# Editing a nanobody against a Pseudonocardiaceae WXG repeat protein

The target was a WXG repeat protein from Pseudonocardiaceae, possibly a single domain of it.

Target sequence: MDLTGNSGVDDTPAELAARAEEAARALYLRTSSTVDADSLASAGEMHEVLGSLKLVVESITRCLPELGIWLEERLWTGTLGGSTPAAAGYDELTESIFEVTSALSRAHRMSSALGRELQVAQAASVDLAKQ

Starting nanobody, numbered sequentially rather than by an antibody scheme: DVQLVESGGGLVQPGGSLRLSCVASGFKLSRHFVGWVRQAPGKGLEWVSDIFFLGRTLYADSVKGRFAISRDNAKNTLYLQMNRLKPEDTAVYYCARHSVGGGGGTVSAYSIAGQGTQVTVSS

The two are predicted to dock like this:
Amino acid sequence: MDLTGNSGVDDTPAELAARAEEAARALYLRTSSTVDADSLASAGEMHEVLGSLKLVVESITRCLPELGIWLEERLWTGTLGGSTPAAAGYDELTESIFEVTSALSRAHRMSSALGRELQVAQAASVDLAKQ
Amino acid sequence: DVQLVESGGGLVQPGGSLRLSCVASGFKLSRHFVGWVRQAPGKGLEWVSDIFFLGRTLYADSVKGRFAISRDNAKNTLYLQMNRLKPEDTAVYYCARHSVGGGGGTVSAYSIAGQGTQVTVSS
Repeated sequence: MDLTGNSGVDDTPAELAARAEEAARALYLRTSSTVDADSLASAGEMHEVLGSLKLVVESITRCLPELGIWLEERLWTGTLGGSTPAAAGYDELTESIFEVTSALSRAHRMSSALGRELQVAQAASVDLAKQ
Repeated sequence: DVQLVESGGGLVQPGGSLRLSCVASGFKLSRHFVGWVRQAPGKGLEWVSDIFFLGRTLYADSVKGRFAISRDNAKNTLYLQMNRLKPEDTAVYYCARHSVGGGGGTVSAYSIAGQGTQVTVSS
């Protein structure tokens, strides 16, 4: 049903990011070896978890440049705060946006590399999953 | 103090090419939206191109596909490569810094501090 509940049709980007955090935190807790020696049920489950983590990272990698583009466009068009800011605040705002976009660019490169390593781990786990 | 010094203009035949340079001092080009505006004889200023922090570029429709803006951060220098020049491209070209939030693509958003460089396209 599309009226309420867990359909997720109208979730905002912030709500989606919060749900991703909740799921990642739950995964950490369920894989903690300090609580249960059998936290993962099998090597097959390990293979599945690696595959899903790779897909999560690939999606994050695609989001990061879009956040930077959004900021640049809003500064360029003057719609970041809803109305055009006065010239007195422009340099300070520009410096902040430069810092954010620079960090997002570095994060994008790091996230791309993380995705490649998860692919390697998943591929290497294929024969273990046959057990 | 902010200074922008344009160079590289000249007289060229239709279909020719020129490369304009703009050396900035008093600020870092990589930390601002910067671009080119031009003024044809007897006309007002016209926006030509911008380059963004991450290197994305935008162009006025009249020059898209013919002009290419670029930036060398180490030399703090902005460039405009102009190819397939037309008589309608005749103008004084200024490099300009975006100095207020918004209004990108309109000249009112830009601070022009240099004397510009003359480009004349005629046979």

Every structure and binding effect described here was computed, not measured.

## H98F

The binder's His98 lay against target Trp76 and hydrogen-bonded to target Tyr90. H98F was a large predicted loss for binding. The variant could not be placed reliably on the target, so I can only suggest that a larger, nonpolar ring fitted this spot poorly.

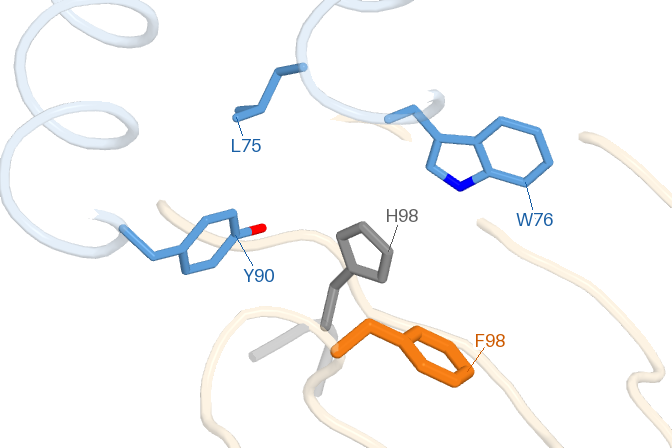
H98F overlaid on the earlier pose, with the old side chain gray, the new one orange, and target Leu75, Trp76 and Tyr90 blue. Here and below, any dashes link polar atoms that lie close in one sampled model; the text follows the consensus of the predictions, so the two can differ.

## V100G

The binder's Val100 rested on target Ala87. With V100G made, predicted recognition improved, and this variant became the incumbent. Gly100 only grazed target Ala86, Ala87 and Tyr90, and some contacts elsewhere disappeared. The contacts did not explain the gain, though valine may have crowded the loop.

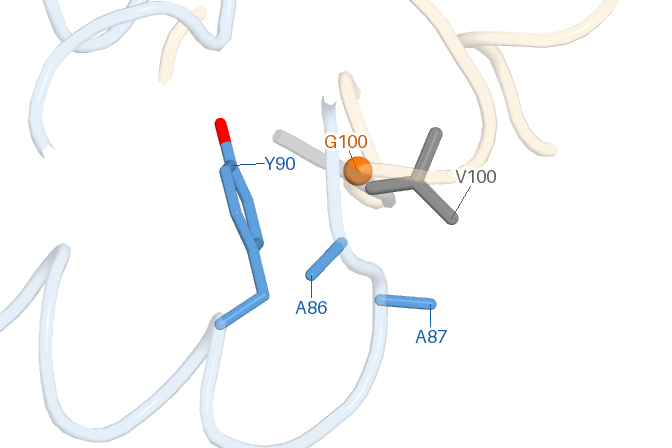
V100G beside target Ala86, Ala87 and Tyr90.

## S30E

The binder's Ser30 just reached target Phe98. With S30E included, the binder was predicted to track the incumbent closely. Glutamate made the same marginal contact, probably too peripheral to matter.

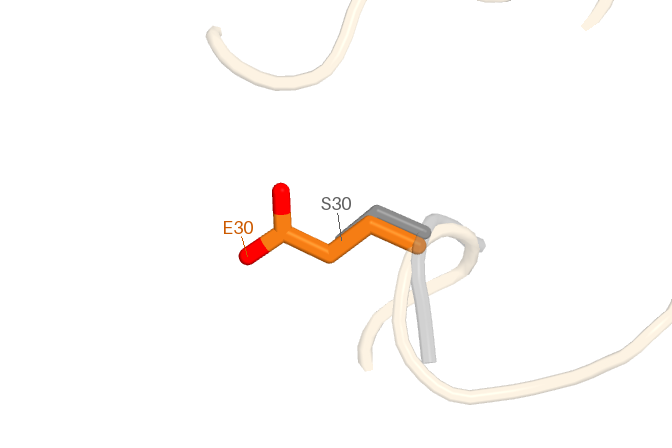
S30E, with no target residue near enough to draw.

## F52L/G100A

Binder Phe52 lay on target Glu72 and Trp76, while Gly100 skimmed target Ala86, Ala87 and Tyr90. In silico, the F52L/G100A variant's affinity was on par with the incumbent's. Leu52 kept both partners and Ala100 brushed Tyr90, suggesting that position 52 did not require an aromatic ring.

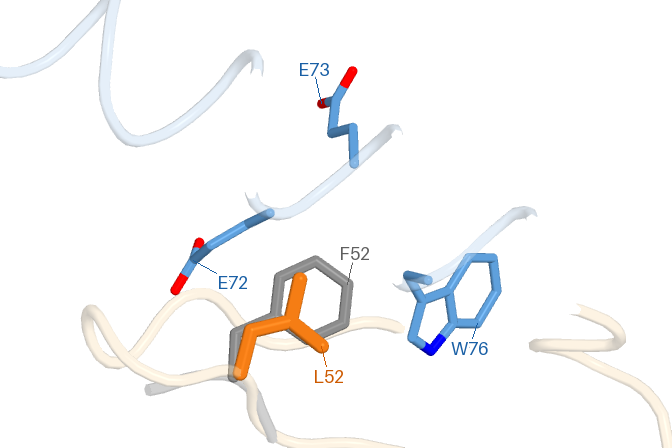
F52L with target Glu72, Glu73 and Trp76.

## G100S

G100S put a small polar side chain where binder Gly100 lightly met target Ala86, Ala87 and Tyr90. The modelled complex was about as tight as the incumbent's. Ser100 only grazed Tyr90, consistent with a position that accepted small residues.

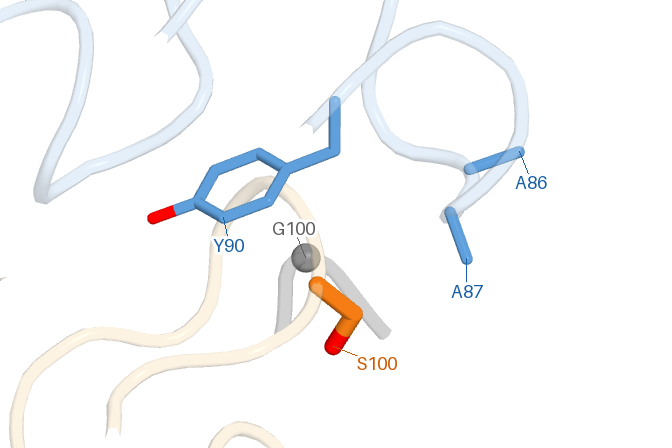
G100S near target Ala86, Ala87 and Tyr90.

## F52I/R56H

Binder Phe52 covered target Glu72 and Trp76, and Arg56 leaned on target Ile69 while forming a salt bridge with Glu73. F52I/R56H was a large loss for computed binding. No dependable pose emerged. A β-branched residue at 52, a shorter one at 56, or the combination could have been responsible.

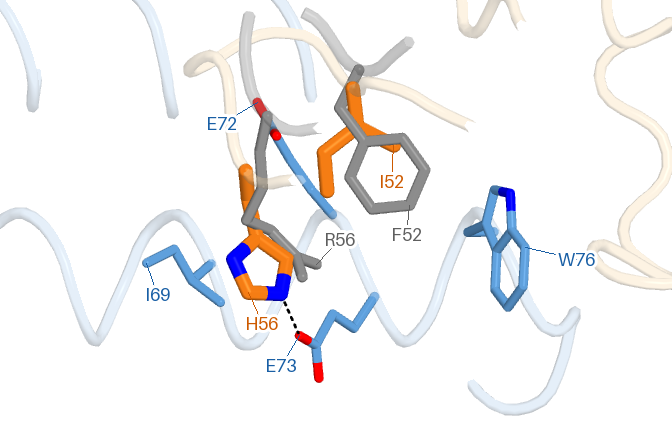
F52I/R56H with target Ile69, Glu72, Glu73 and Trp76.

## R56F

R56F replaced the binder arginine that touched target Ile69 and paired with Glu73. Predicted recognition continued essentially unaltered. Phe56 kept the Ile69 contact without the salt bridge, while binder Phe52 reached target Glu73 and binder Arg31 paired with target Glu95. These additions may have offset the lost charge pair.

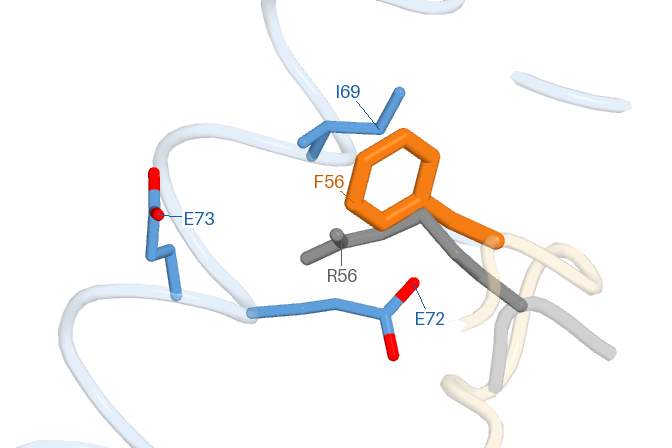
R56F beside target Ile69, Glu72 and Glu73.

## F33I/F52L

Binder Phe33 contacted target Glu72, Leu75 and Trp76, and Phe52 shared Glu72 and Trp76. Carrying F33I/F52L, the binder was expected to roughly match the incumbent. Ile33 gave up only Glu72, and Leu52 kept both partners. Aliphatic side chains apparently covered this patch adequately, but the pair was not carried forward.

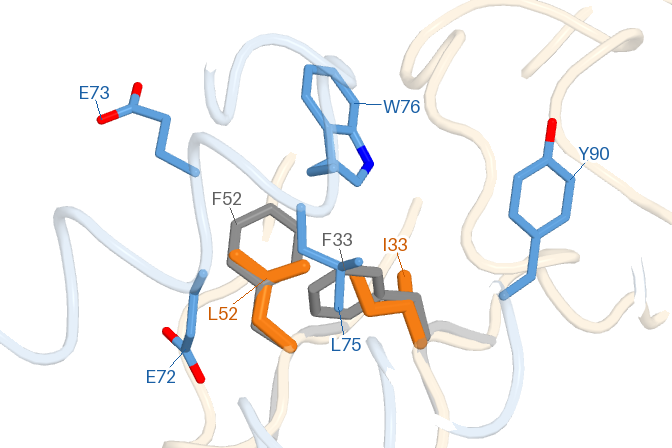
F33I/F52L among target Glu72, Glu73, Leu75, Trp76 and Tyr90.

## S99G

The binder's Ser99 made glancing contact with target Tyr90. The S99G variant's computed affinity was about level with the incumbent's. Gly99 skimmed target Ala87 and Tyr90, and binder His98 lost its packing and hydrogen bond with Tyr90, which suggested that those interactions were dispensable.

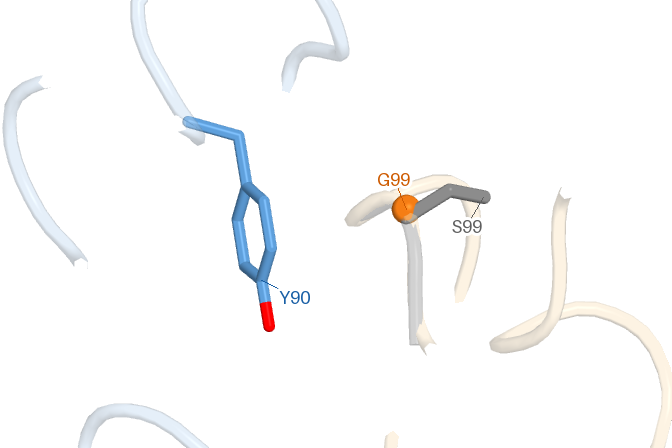
S99G next to target Tyr90.

## L58K

The binder's Leu58 sat against target Trp76. The L58K complex was predicted to be tighter than the incumbent's, so the edit joined V100G in a new incumbent. Lys58 retained Trp76 and added a salt bridge to target Glu73, although binder Leu54 lost its backbone hydrogen bond to target Glu72. Lysine probably suited the site because its methylenes could cover the indole while its amine reached the carboxylate.

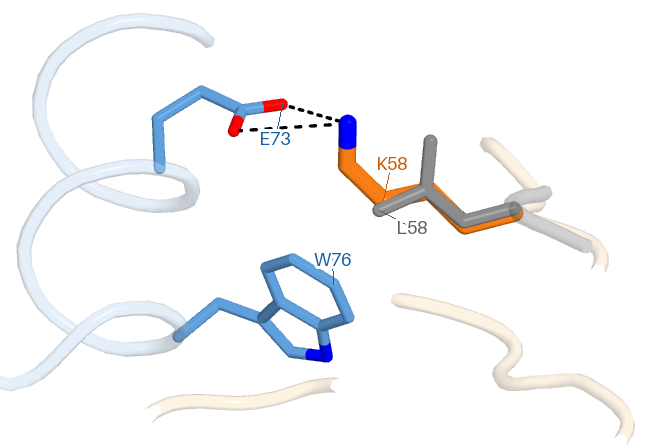
L58K with target Glu73 and Trp76.

## G104L

Binder Gly104 formed a backbone-to-backbone hydrogen bond with target Trp76. G104L was a heavy predicted loss for binding. Leu104 kept that bond and packed against target Leu75 and Trp76. However, binder Phe33 came away from Trp76, and the hydrogen bonds from binder Asp50 to Trp76 and from the Phe53 backbone to target Glu72 were lost. The added bulk seemed to unsettle the surrounding interface.

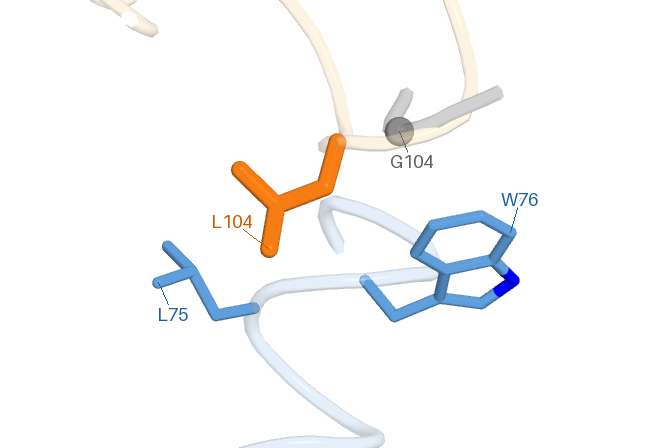
G104L beside target Leu75 and Trp76.

## D50G/R56S

Binder Asp50 touched and hydrogen-bonded to target Trp76, while Arg56 lay on target Ile69 and now paired with both Glu72 and Glu73. With D50G/R56S made, predicted recognition deteriorated sharply. Gly50 had no lasting contact, Ser56 offered only a hydrogen bond to Glu72, and binder Phe53 lost its hold on target Glu72 and Thr101. Since R56F had been tolerated, I suspect the loss of Asp50 mattered, but neither edit was tested alone.

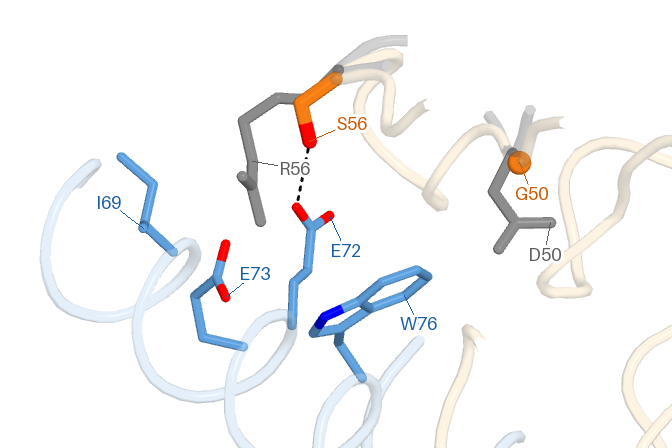
D50G/R56S with target Ile69, Glu72, Glu73 and Trp76.

## R31I

In the incumbent, binder Arg31 lay against target Phe98 and formed a salt bridge with Glu99. With R31I included, the binder was predicted to underperform the incumbent. Ile31 still touched Phe98 but could not form the bridge, and binder Phe53 left target Thr101. This acidic stretch probably favored a positive charge.

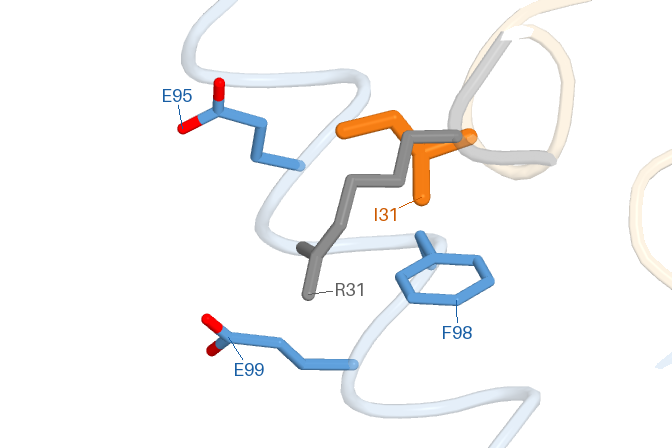
R31I near target Glu95, Phe98 and Glu99.

## K28T/F33I

Binder Lys28 had no persistent target contact, whereas Phe33 touched target Glu72, Leu75 and Trp76. In silico, the K28T/F33I variant's affinity improved over the incumbent's, and both edits were carried forward.

Thr28 likewise had no stable partner, and Ile33 kept Leu75 and Trp76. Binder Arg31 paired with target Glu95, Ser99 took over from His98 against target Tyr90, and Gly103 gained a backbone hydrogen bond with target Trp76. The loop may have settled more favorably, but neither edit could be credited alone, especially as F33I had been neutral alongside F52L.

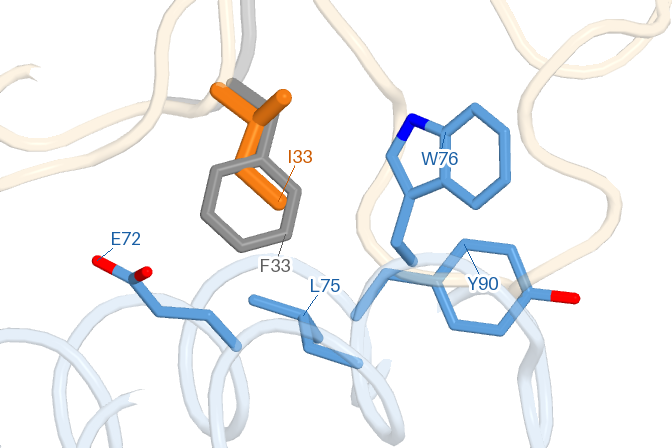
F33I with target Glu72, Leu75, Trp76 and Tyr90.

## G102H

Binder Gly102 skimmed the target from Leu75 to Gly78. The modelled G102H complex was less tight than the incumbent's. His102 only brushed target Thr77, Gly78 and Ser83, while binder Gly103 lost its backbone bond to target Trp76 and Ser99 left target Tyr90. The ring probably shifted the loop while contributing little itself.

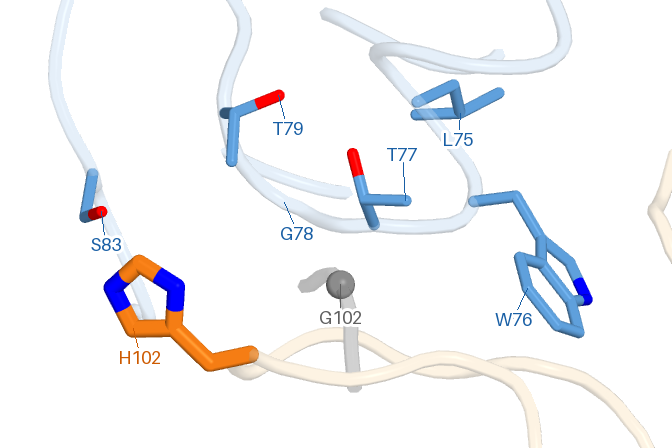
G102H near target Leu75, Trp76, Thr77, Gly78, Thr79 and Ser83.

## G104L on the K28T/F33I background

Binder Gly104 still shared a backbone hydrogen bond with target Trp76. On this background, G104L was a predicted loss for binding. Leu104 lost that bond and scarcely reached Trp76, and binder Gly103 lost its backbone bond to target Thr77. The details differed from the earlier G104L variant, but both suggested little room for leucine.

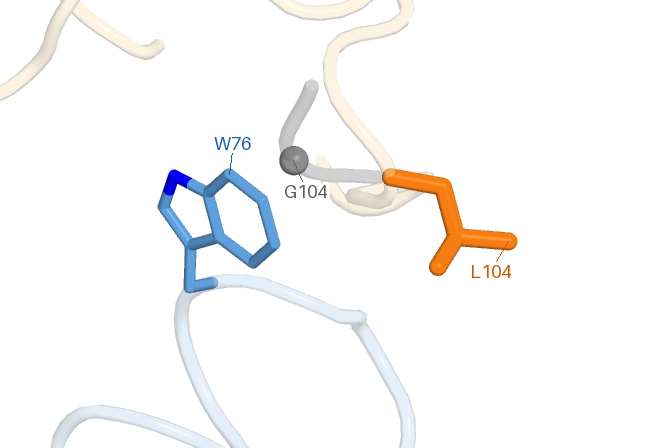
G104L beside target Trp76, with the old binder overlaid on the new pose.

## G104P

G104P put proline in place of the same binder glycine, bonded to the backbone of target Trp76. Predicted recognition deteriorated. Pro104 rested on target Trp76 and Thr77, but neither it nor Gly103 kept a backbone bond to Trp76. Proline lacks an amide hydrogen and restricts the backbone, so, like leucine, it probably disturbed a close approach that glycine allowed.

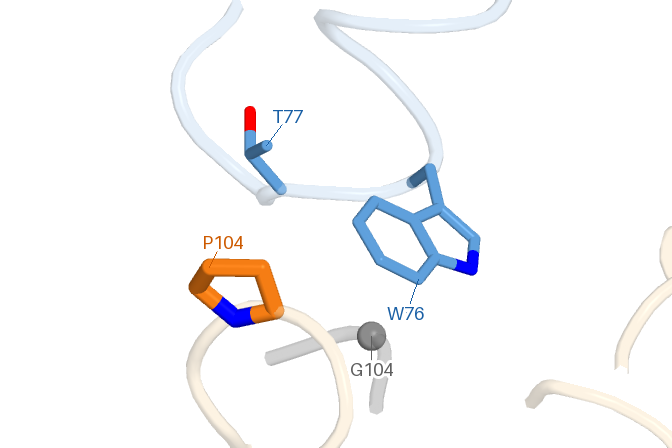
G104P with target Trp76 and Thr77.

## K28T/F33I/L58K/V100G

The best design combined K28T/F33I/L58K/V100G. It was predicted to bind far better than the start, with a confidently modelled interface.

Final sequence: DVQLVESGGGLVQPGGSLRLSCVASGFTLSRHIVGWVRQAPGKGLEWVSDIFFLGRTKYADSVKGRFAISRDNAKNTLYLQMNRLKPEDTAVYYCARHSGGGGGGTVSAYSIAGQGTQVTVSS

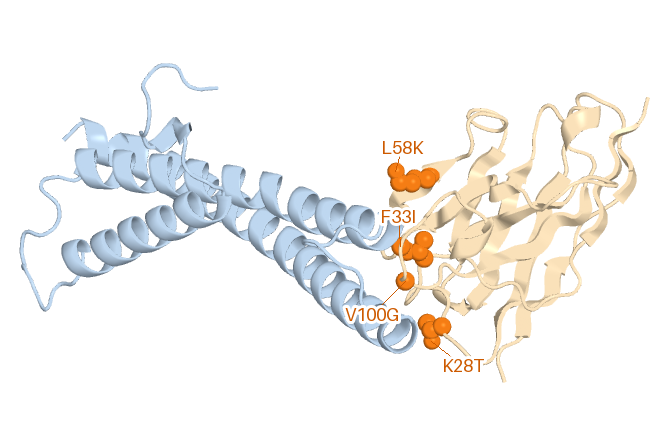
The final complex, with the target pale blue, the binder pale orange and the side chains that differ from the start as orange spheres.

## What the predictions favored

The predictions favored a binder that surrounded target Trp76. Binder Ile33, Trp47, Phe52, Lys58 and His98 packed around it, while Asp50, His98, Tyr110 and the backbones of Gly103 and Gly104 hydrogen-bonded to it. Binder Phe53 spanned the neighboring surface, from target Glu72 and Leu75 to Thr94, Ile97, Phe98 and Thr101. Hydrophobic residues suited binder positions 33 (isoleucine or phenylalanine) and 52 (phenylalanine or leucine).

Long, positive side chains suited the acidic surroundings, with binder Lys58 reaching target Glu73 and Arg31 reaching target Glu95 or Glu99. Binder Arg56 paired with target Glu72 and Glu73, although phenylalanine was tolerated in its place.

In the binder's long loop, the predictions favored histidine at 98, a small residue at 100 and glycine at 102 and 104. They argued against phenylalanine at 98, bulky or rigid replacements for those glycines, isoleucine at 31, and the pairs F52I/R56H and D50G/R56S.